The target is UPF0235 protein EYC69_13265, a small protein from Bacteroidota; the sequence used here may be just one domain of it. The site of interest spans parts of its strands, helices and loops, including the C-terminal tail.

Target sequence: MTLFVRIKPNQRLDLIERVNNEWQIRLKAPAVDGKANDHLLTFLSQVLNLPKAAILIKRGHSSRMKYLEINATTDYVLGKLEALVNE

The binder is a nanobody, with three binding loops called CDR1, CDR2 and CDR3.

Starting sequence: QVQLVESGGGLVQAGGSLRLSCAASGSIDVVIRMGWYRQAPGKERELVAAITYSGTTKYADSVKGRFTISRDNAKNTVYLQMNSLKPEDTAVYYCNFKVQLYIGDRLRFEDYWGKGTPVTVSS

Residues are numbered sequentially along each chain, not by an antibody scheme. Every structure here is predicted, and every outcome comes from comparing predictions, with nothing measured. Each variant is made from and compared with the best design so far, called the reference, which is initially the starting sequence.

Problem: What happens when the binder's CDR3 takes the edit Leu107 to Ile?

Solution: The calculation rates the two about equally, so the reference stays. Leu107 rests against the target's helical residues Phe43, Gln46 and Val47. Ile, equally large but branched nearer the backbone, keeps the first two and loses Val47 at no clear cost.

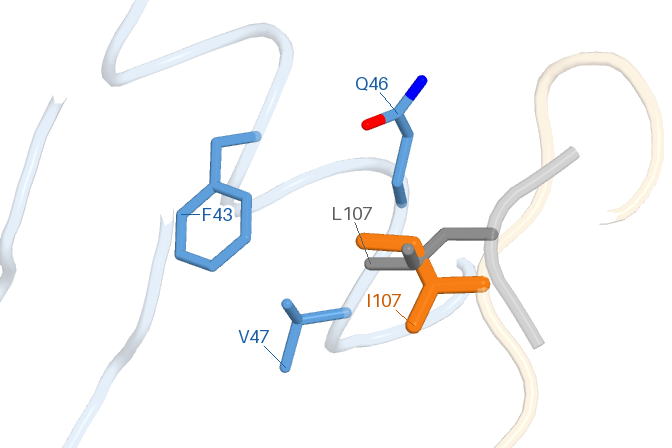
Leu107 to Ile, with the old side chain in gray, the new one in orange and target residues Phe43, Gln46 and Val47 in blue. Dashes in these pictures mark polar contacts in a single prediction; the text goes by what most predictions agree on, which may be fewer bonds.

Problem: How does a charge reversal in CDR3, Lys98 to Asp, fare?

Solution: It is strongly disfavored by the calculation. Lys98 only grazes the target's Ala83 and Leu84, yet with Asp the binder can no longer be placed reliably. Such faint contacts do not explain so large an effect.

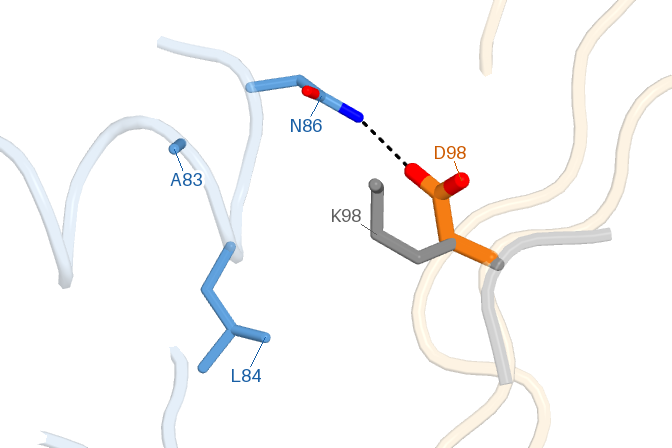
Lys98 to Asp, beside target residues Ala83, Leu84 and Asn86.

Problem: What does Ile32 to Thr do in the binder's CDR1?

Solution: The calculation disfavors it. Ile32 touches both Leu15 and Leu84 of the target, while the smaller, more polar Thr reaches only Leu15, probably leaving this hydrophobic pair less well covered. Elsewhere, binder Lys58 loses its salt bridge to target Glu87. New contacts from binder Lys98 to Glu87 and binder Tyr102 to target Asp14 do not make up the difference.

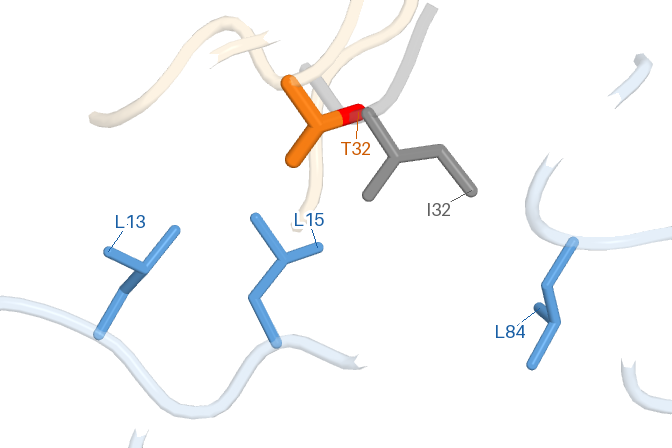
Ile32 to Thr, with target residues Leu13, Leu15 and Leu84.

Problem: What if Ser54 to Asp in CDR2 is combined with Asp105 to Arg in CDR3?

Solution: The pair is disfavored. Ser54 hydrogen bonds to target Glu17 through both backbone and side chain, whereas Asp puts a negative charge next to that carboxylate. Binder Tyr53 also loses its backbone bond to Glu17, and binder Lys58 its salt bridge. Position 105 keeps its backbone bond to target Gln46, so repulsion at 54 is a possible cause, though the edits are not tested separately.

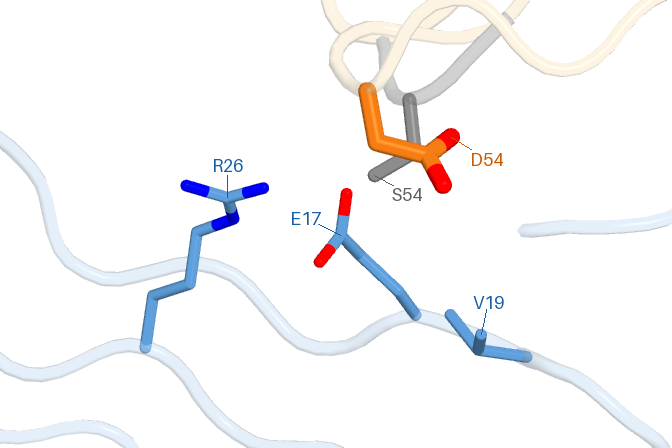
Ser54 to Asp, near target residues Glu17, Val19 and Arg26.

Problem: How does the calculation respond to Tyr102 to Arg in CDR3?

Solution: It shows no real preference, and Tyr stays. Tyr102 only brushes the target's Asp14 and Gln46, while Arg forms a salt bridge with the first and a hydrogen bond with the second. The bridge from binder Lys58 to target Glu87 disappears, which may offset the gain. Polar contacts also compete with water, so they often bring little net benefit.

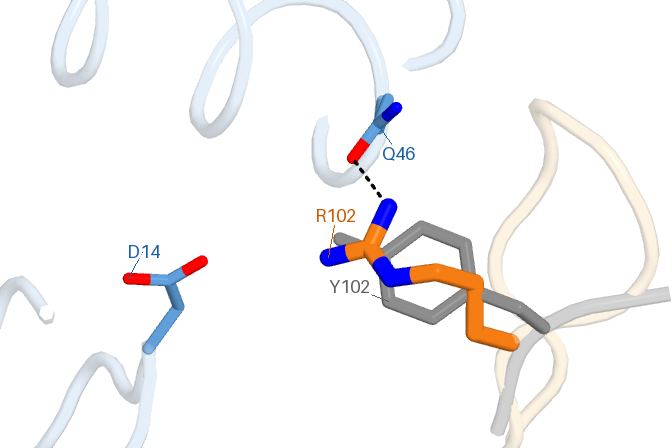
Tyr102 to Arg, with target residues Asp14 and Gln46.

Problem: What follows from removing a hydroxyl in CDR2, with Tyr53 to Phe?

Solution: The variant comes out about level with the reference and is not kept. Either ring lies against the target's Leu13 and Leu15, and the backbone hydrogen bond to target Glu17 survives. The hydroxyl appears to contribute little.

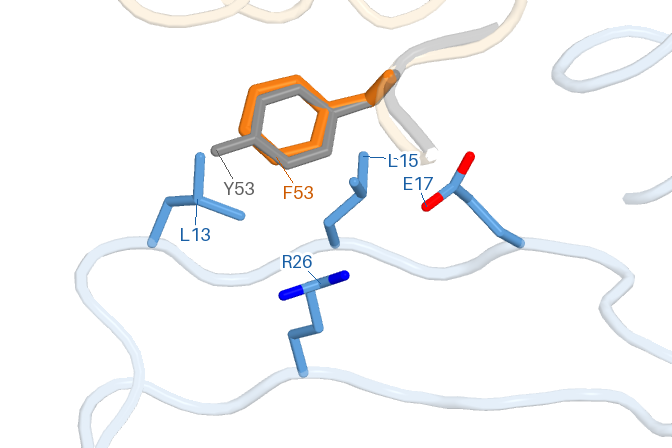
Tyr53 to Phe, among target residues Leu13, Leu15, Glu17 and Arg26.

Problem: What about the neighboring binder edit, Thr52 to Pro?

Solution: It is neither favored nor disfavored, so Thr remains. Thr52 sits at the fringe of the target's Glu17 and Val85, and Pro makes no consistent contact. The backbone bond from binder Tyr53 to Glu17 is lost, which suggests that this bond alone is dispensable.

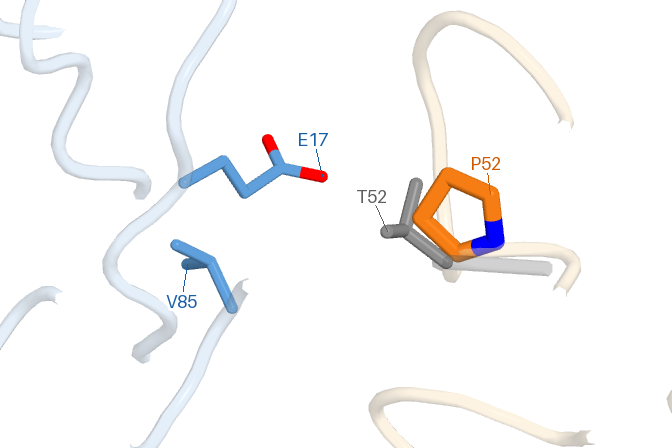
Thr52 to Pro, with target residues Glu17 and Val85.

Problem: How does Tyr53 to Ser in CDR2 compare with the reference?

Solution: This edit is disfavored by the calculation. Ser has no ring to lay over the target's Leu13 and Leu15, and the binder's placement becomes uncertain. Since Phe is tolerated, the broad hydrophobic face is probably what matters here.

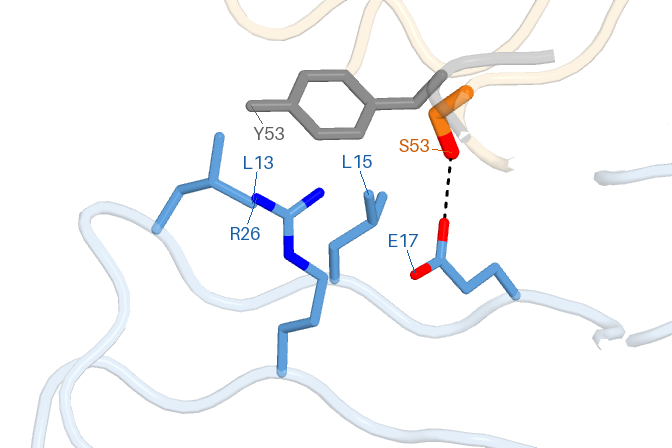
Tyr53 to Ser, among target residues Leu13, Leu15, Glu17 and Arg26.

Problem: What is the effect of Leu107 to Val in CDR3?

Solution: The calculation strongly disfavors it. Leu spans the target's Phe43, Gln46 and Val47, but with Val no dependable arrangement of the complex emerges. Ile shares Val's branching and is tolerated, so the likely trouble is that Val, one carbon smaller, cannot fill the space.

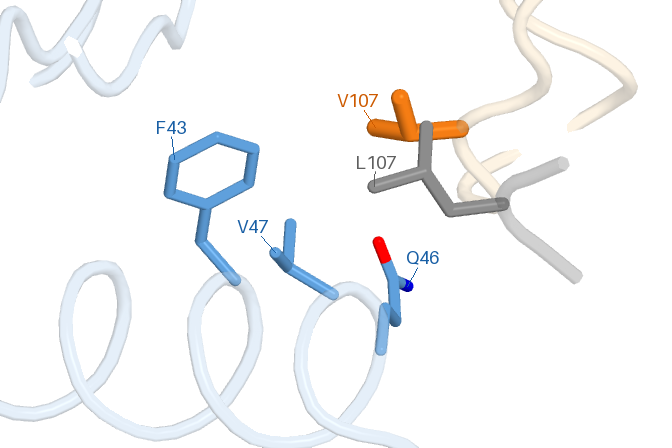
Leu107 to Val, beside target residues Phe43, Gln46 and Val47.

Problem: How do two CDR3 edits, Tyr102 to Asn and Leu107 to Tyr, do together?

Solution: The combination is disfavored. Asn102 trades marginal contacts with the target's Asp14 and Gln46 for an equally faint one with its Lys28. Tyr107 keeps target Phe43 and Gln46, but gives up Val47 and instead touches and hydrogen bonds to Asp14. A large, polar-tipped ring may suit this patch less well, although either edit could be responsible.

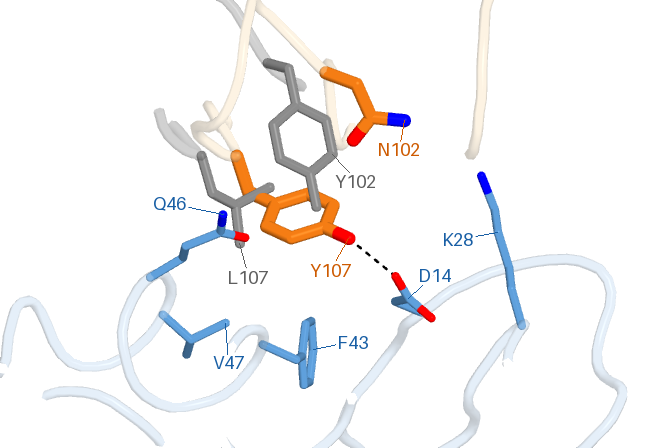
Leu107 to Tyr and Tyr102 to Asn, with target residues Asp14, Lys28, Phe43, Gln46 and Val47.

Problem: What comes of pairing Ile32 to Leu in CDR1 with Phe109 to Tyr in CDR3?

Solution: The pair is favored by the calculation, and this variant becomes the reference. Leu32 contacts the target's Leu15 and Leu84 just as Ile does, while Tyr109 keeps Phe's contact with Leu84 but leaves target Val47. Binder Tyr102 settles against target Gln46, and binder Lys58 loses its salt bridge. These shifts offer no clear explanation, and neither edit can be credited alone.

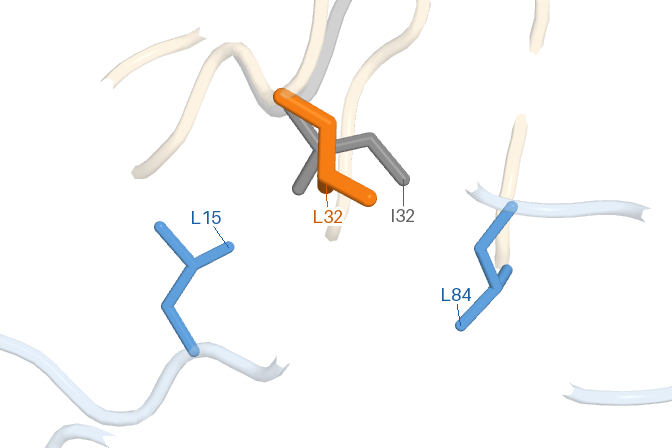
Ile32 to Leu, with target residues Leu15 and Leu84.

Problem: What happens when Val30 to Ile in CDR1 accompanies Gln100 to Leu in CDR3?

Solution: Together they are strongly disfavored by the calculation. In the reference, Val30 leans on target Leu13 and Gln100 hydrogen bonds to the backbone of target Asp14. The variant cannot be positioned with any certainty. A Leu side chain cannot make that bond, and the larger Ile might crowd Leu13, but the two effects cannot be separated.

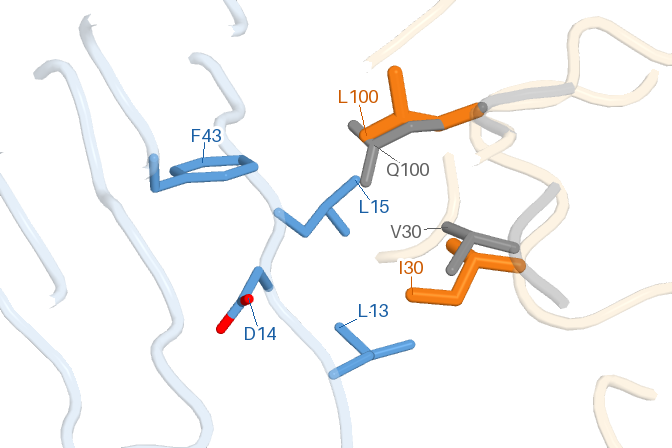
Gln100 to Leu and Val30 to Ile, superimposed on the reference's pose, with target residues Leu13, Asp14, Leu15 and Phe43.

Problem: With Leu32 and Tyr109 now in the binder, what does Leu107 to Ile do?

Solution: Here the calculation favors it, and Ile107 is carried forward. In this background Leu107 touches only the target's Gln46 and Val47. Ile adds target Phe43 and a hydrogen bond between its own backbone and that of Gln46, while binder Tyr102 loses a hydrogen bond to Gln46. A closer fit to the helix plausibly explains why a previously neutral edit now helps.

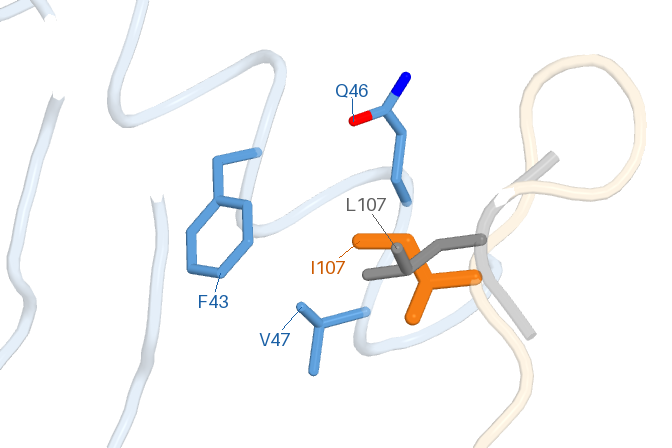
Leu107 to Ile, with target residues Phe43, Gln46 and Val47.

Problem: How does Leu32 to Pro fare in CDR1?

Solution: It is favored, and the variant becomes the reference. Pro keeps both of Leu's contacts, with the target's Leu15 and Leu84. Binder Lys58 now meets target Asn86 and Glu87, and binder Lys98 meets target Ala83. Proline's compact, nonpolar ring restricts the backbone, which may steady the loop and let the binder sit closer to the target's tail.

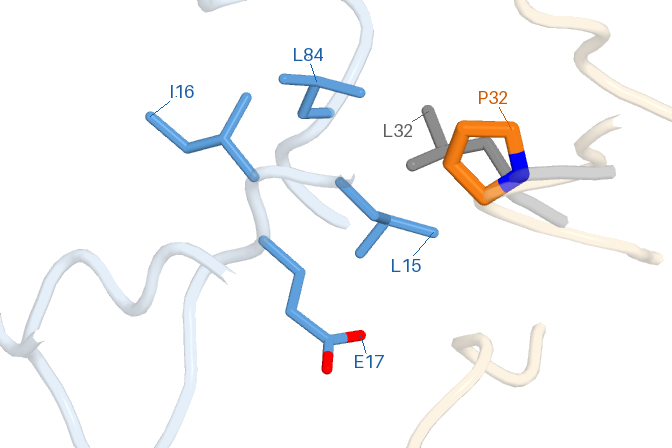
Leu32 to Pro, among target residues Leu15, Ile16, Glu17 and Leu84.

Problem: What does Pro32 to Ile, a return to the binder's starting residue, do?

Solution: The calculation strongly disfavors it, so Pro stays. Ile holds on to target Leu15 but misses Leu84, and the contacts that the two binder lysines gained with Pro vanish. New hydrogen bonds, from binder Lys98 to the backbone of target Glu87 and from binder Tyr102 to target Asp14, do not compensate. Ile reaches both leucines in the starting design, so its fit seems to depend on the rest of the binder.

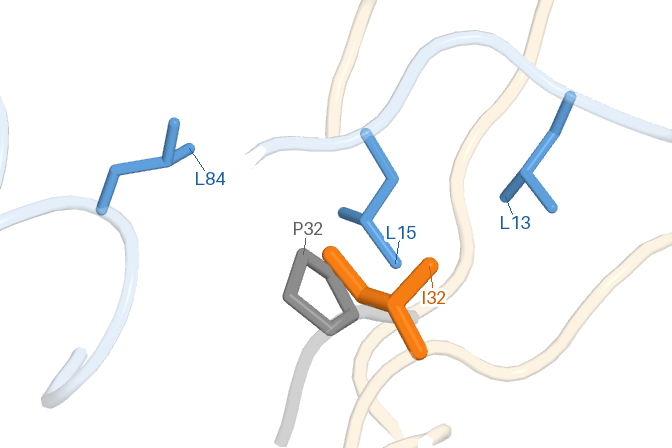
Pro32 to Ile, with target residues Leu13, Leu15 and Leu84.

Problem: What is the effect of Asp105 to His in CDR3?

Solution: The calculation sees little difference, and Asp remains. Both residues only skim target Gln46, so this side chain probably has little role at the interface.

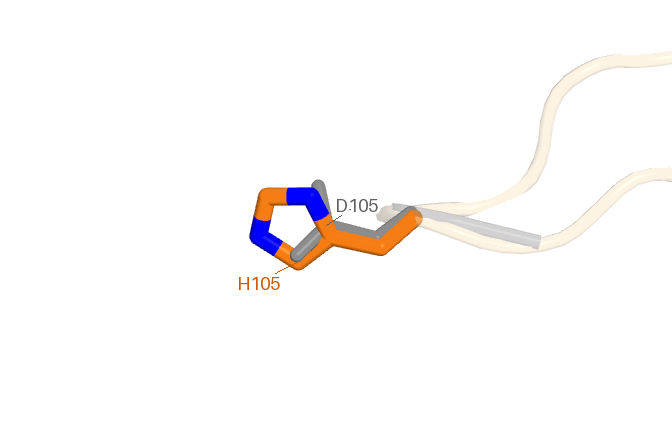
Asp105 to His, with no target residue near enough to be drawn.

The best design overall carries three edits relative to the start: Ile32 to Pro, Leu107 to Ile and Phe109 to Tyr. The calculation strongly favors it over the starting design, with moderate confidence in the predicted interface.

Final sequence: QVQLVESGGGLVQAGGSLRLSCAASGSIDVVPRMGWYRQAPGKERELVAAITYSGTTKYADSVKGRFTISRDNAKNTVYLQMNSLKPEDTAVYYCNFKVQLYIGDRIRYEDYWGKGTPVTVSS

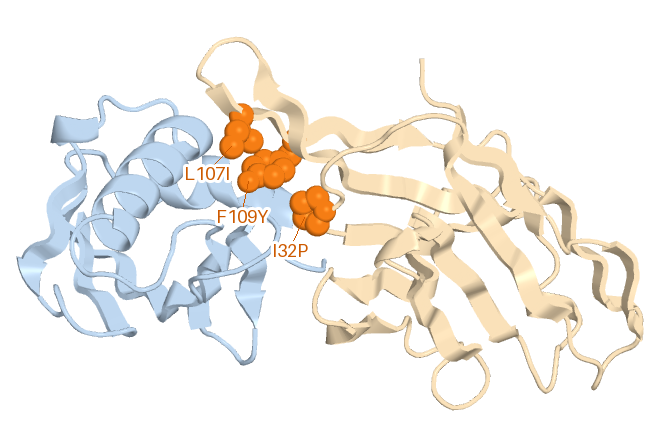
The whole final complex, with the target in pale blue, the binder in pale orange and the side chains that differ from the start as orange spheres.

For this target, the predictions favor a binder that covers the hydrophobic patches with closely fitting side chains. Binder position 32 does best with a nonpolar residue touching both target Leu15 and Leu84, with Pro the preferred one of those tried. Position 53 needs an aromatic ring, Tyr or Phe, over target Leu13 and Leu15. Position 107 needs Leu or Ile against target Phe43, Gln46 and Val47, with Ile ahead once positions 32 and 109 are edited. Binder Val30 and Tyr109 extend this surface, while binder Ser54 and Gln100 hydrogen bond to target Glu17 and the Asp14 backbone respectively, though none of these four is tested alone.

The predictions disfavor Thr at binder position 32 (and Ile, in the final background), Ser at 53, Val at 107 and Asp at 98. On evidence from paired edits only, they also caution against an acid at 54, beside target Glu17, and against losing the polar side chain at 100. Extra polar contacts from position 102 bring no clear predicted gain, and do not appear to make up for lost hydrophobic packing.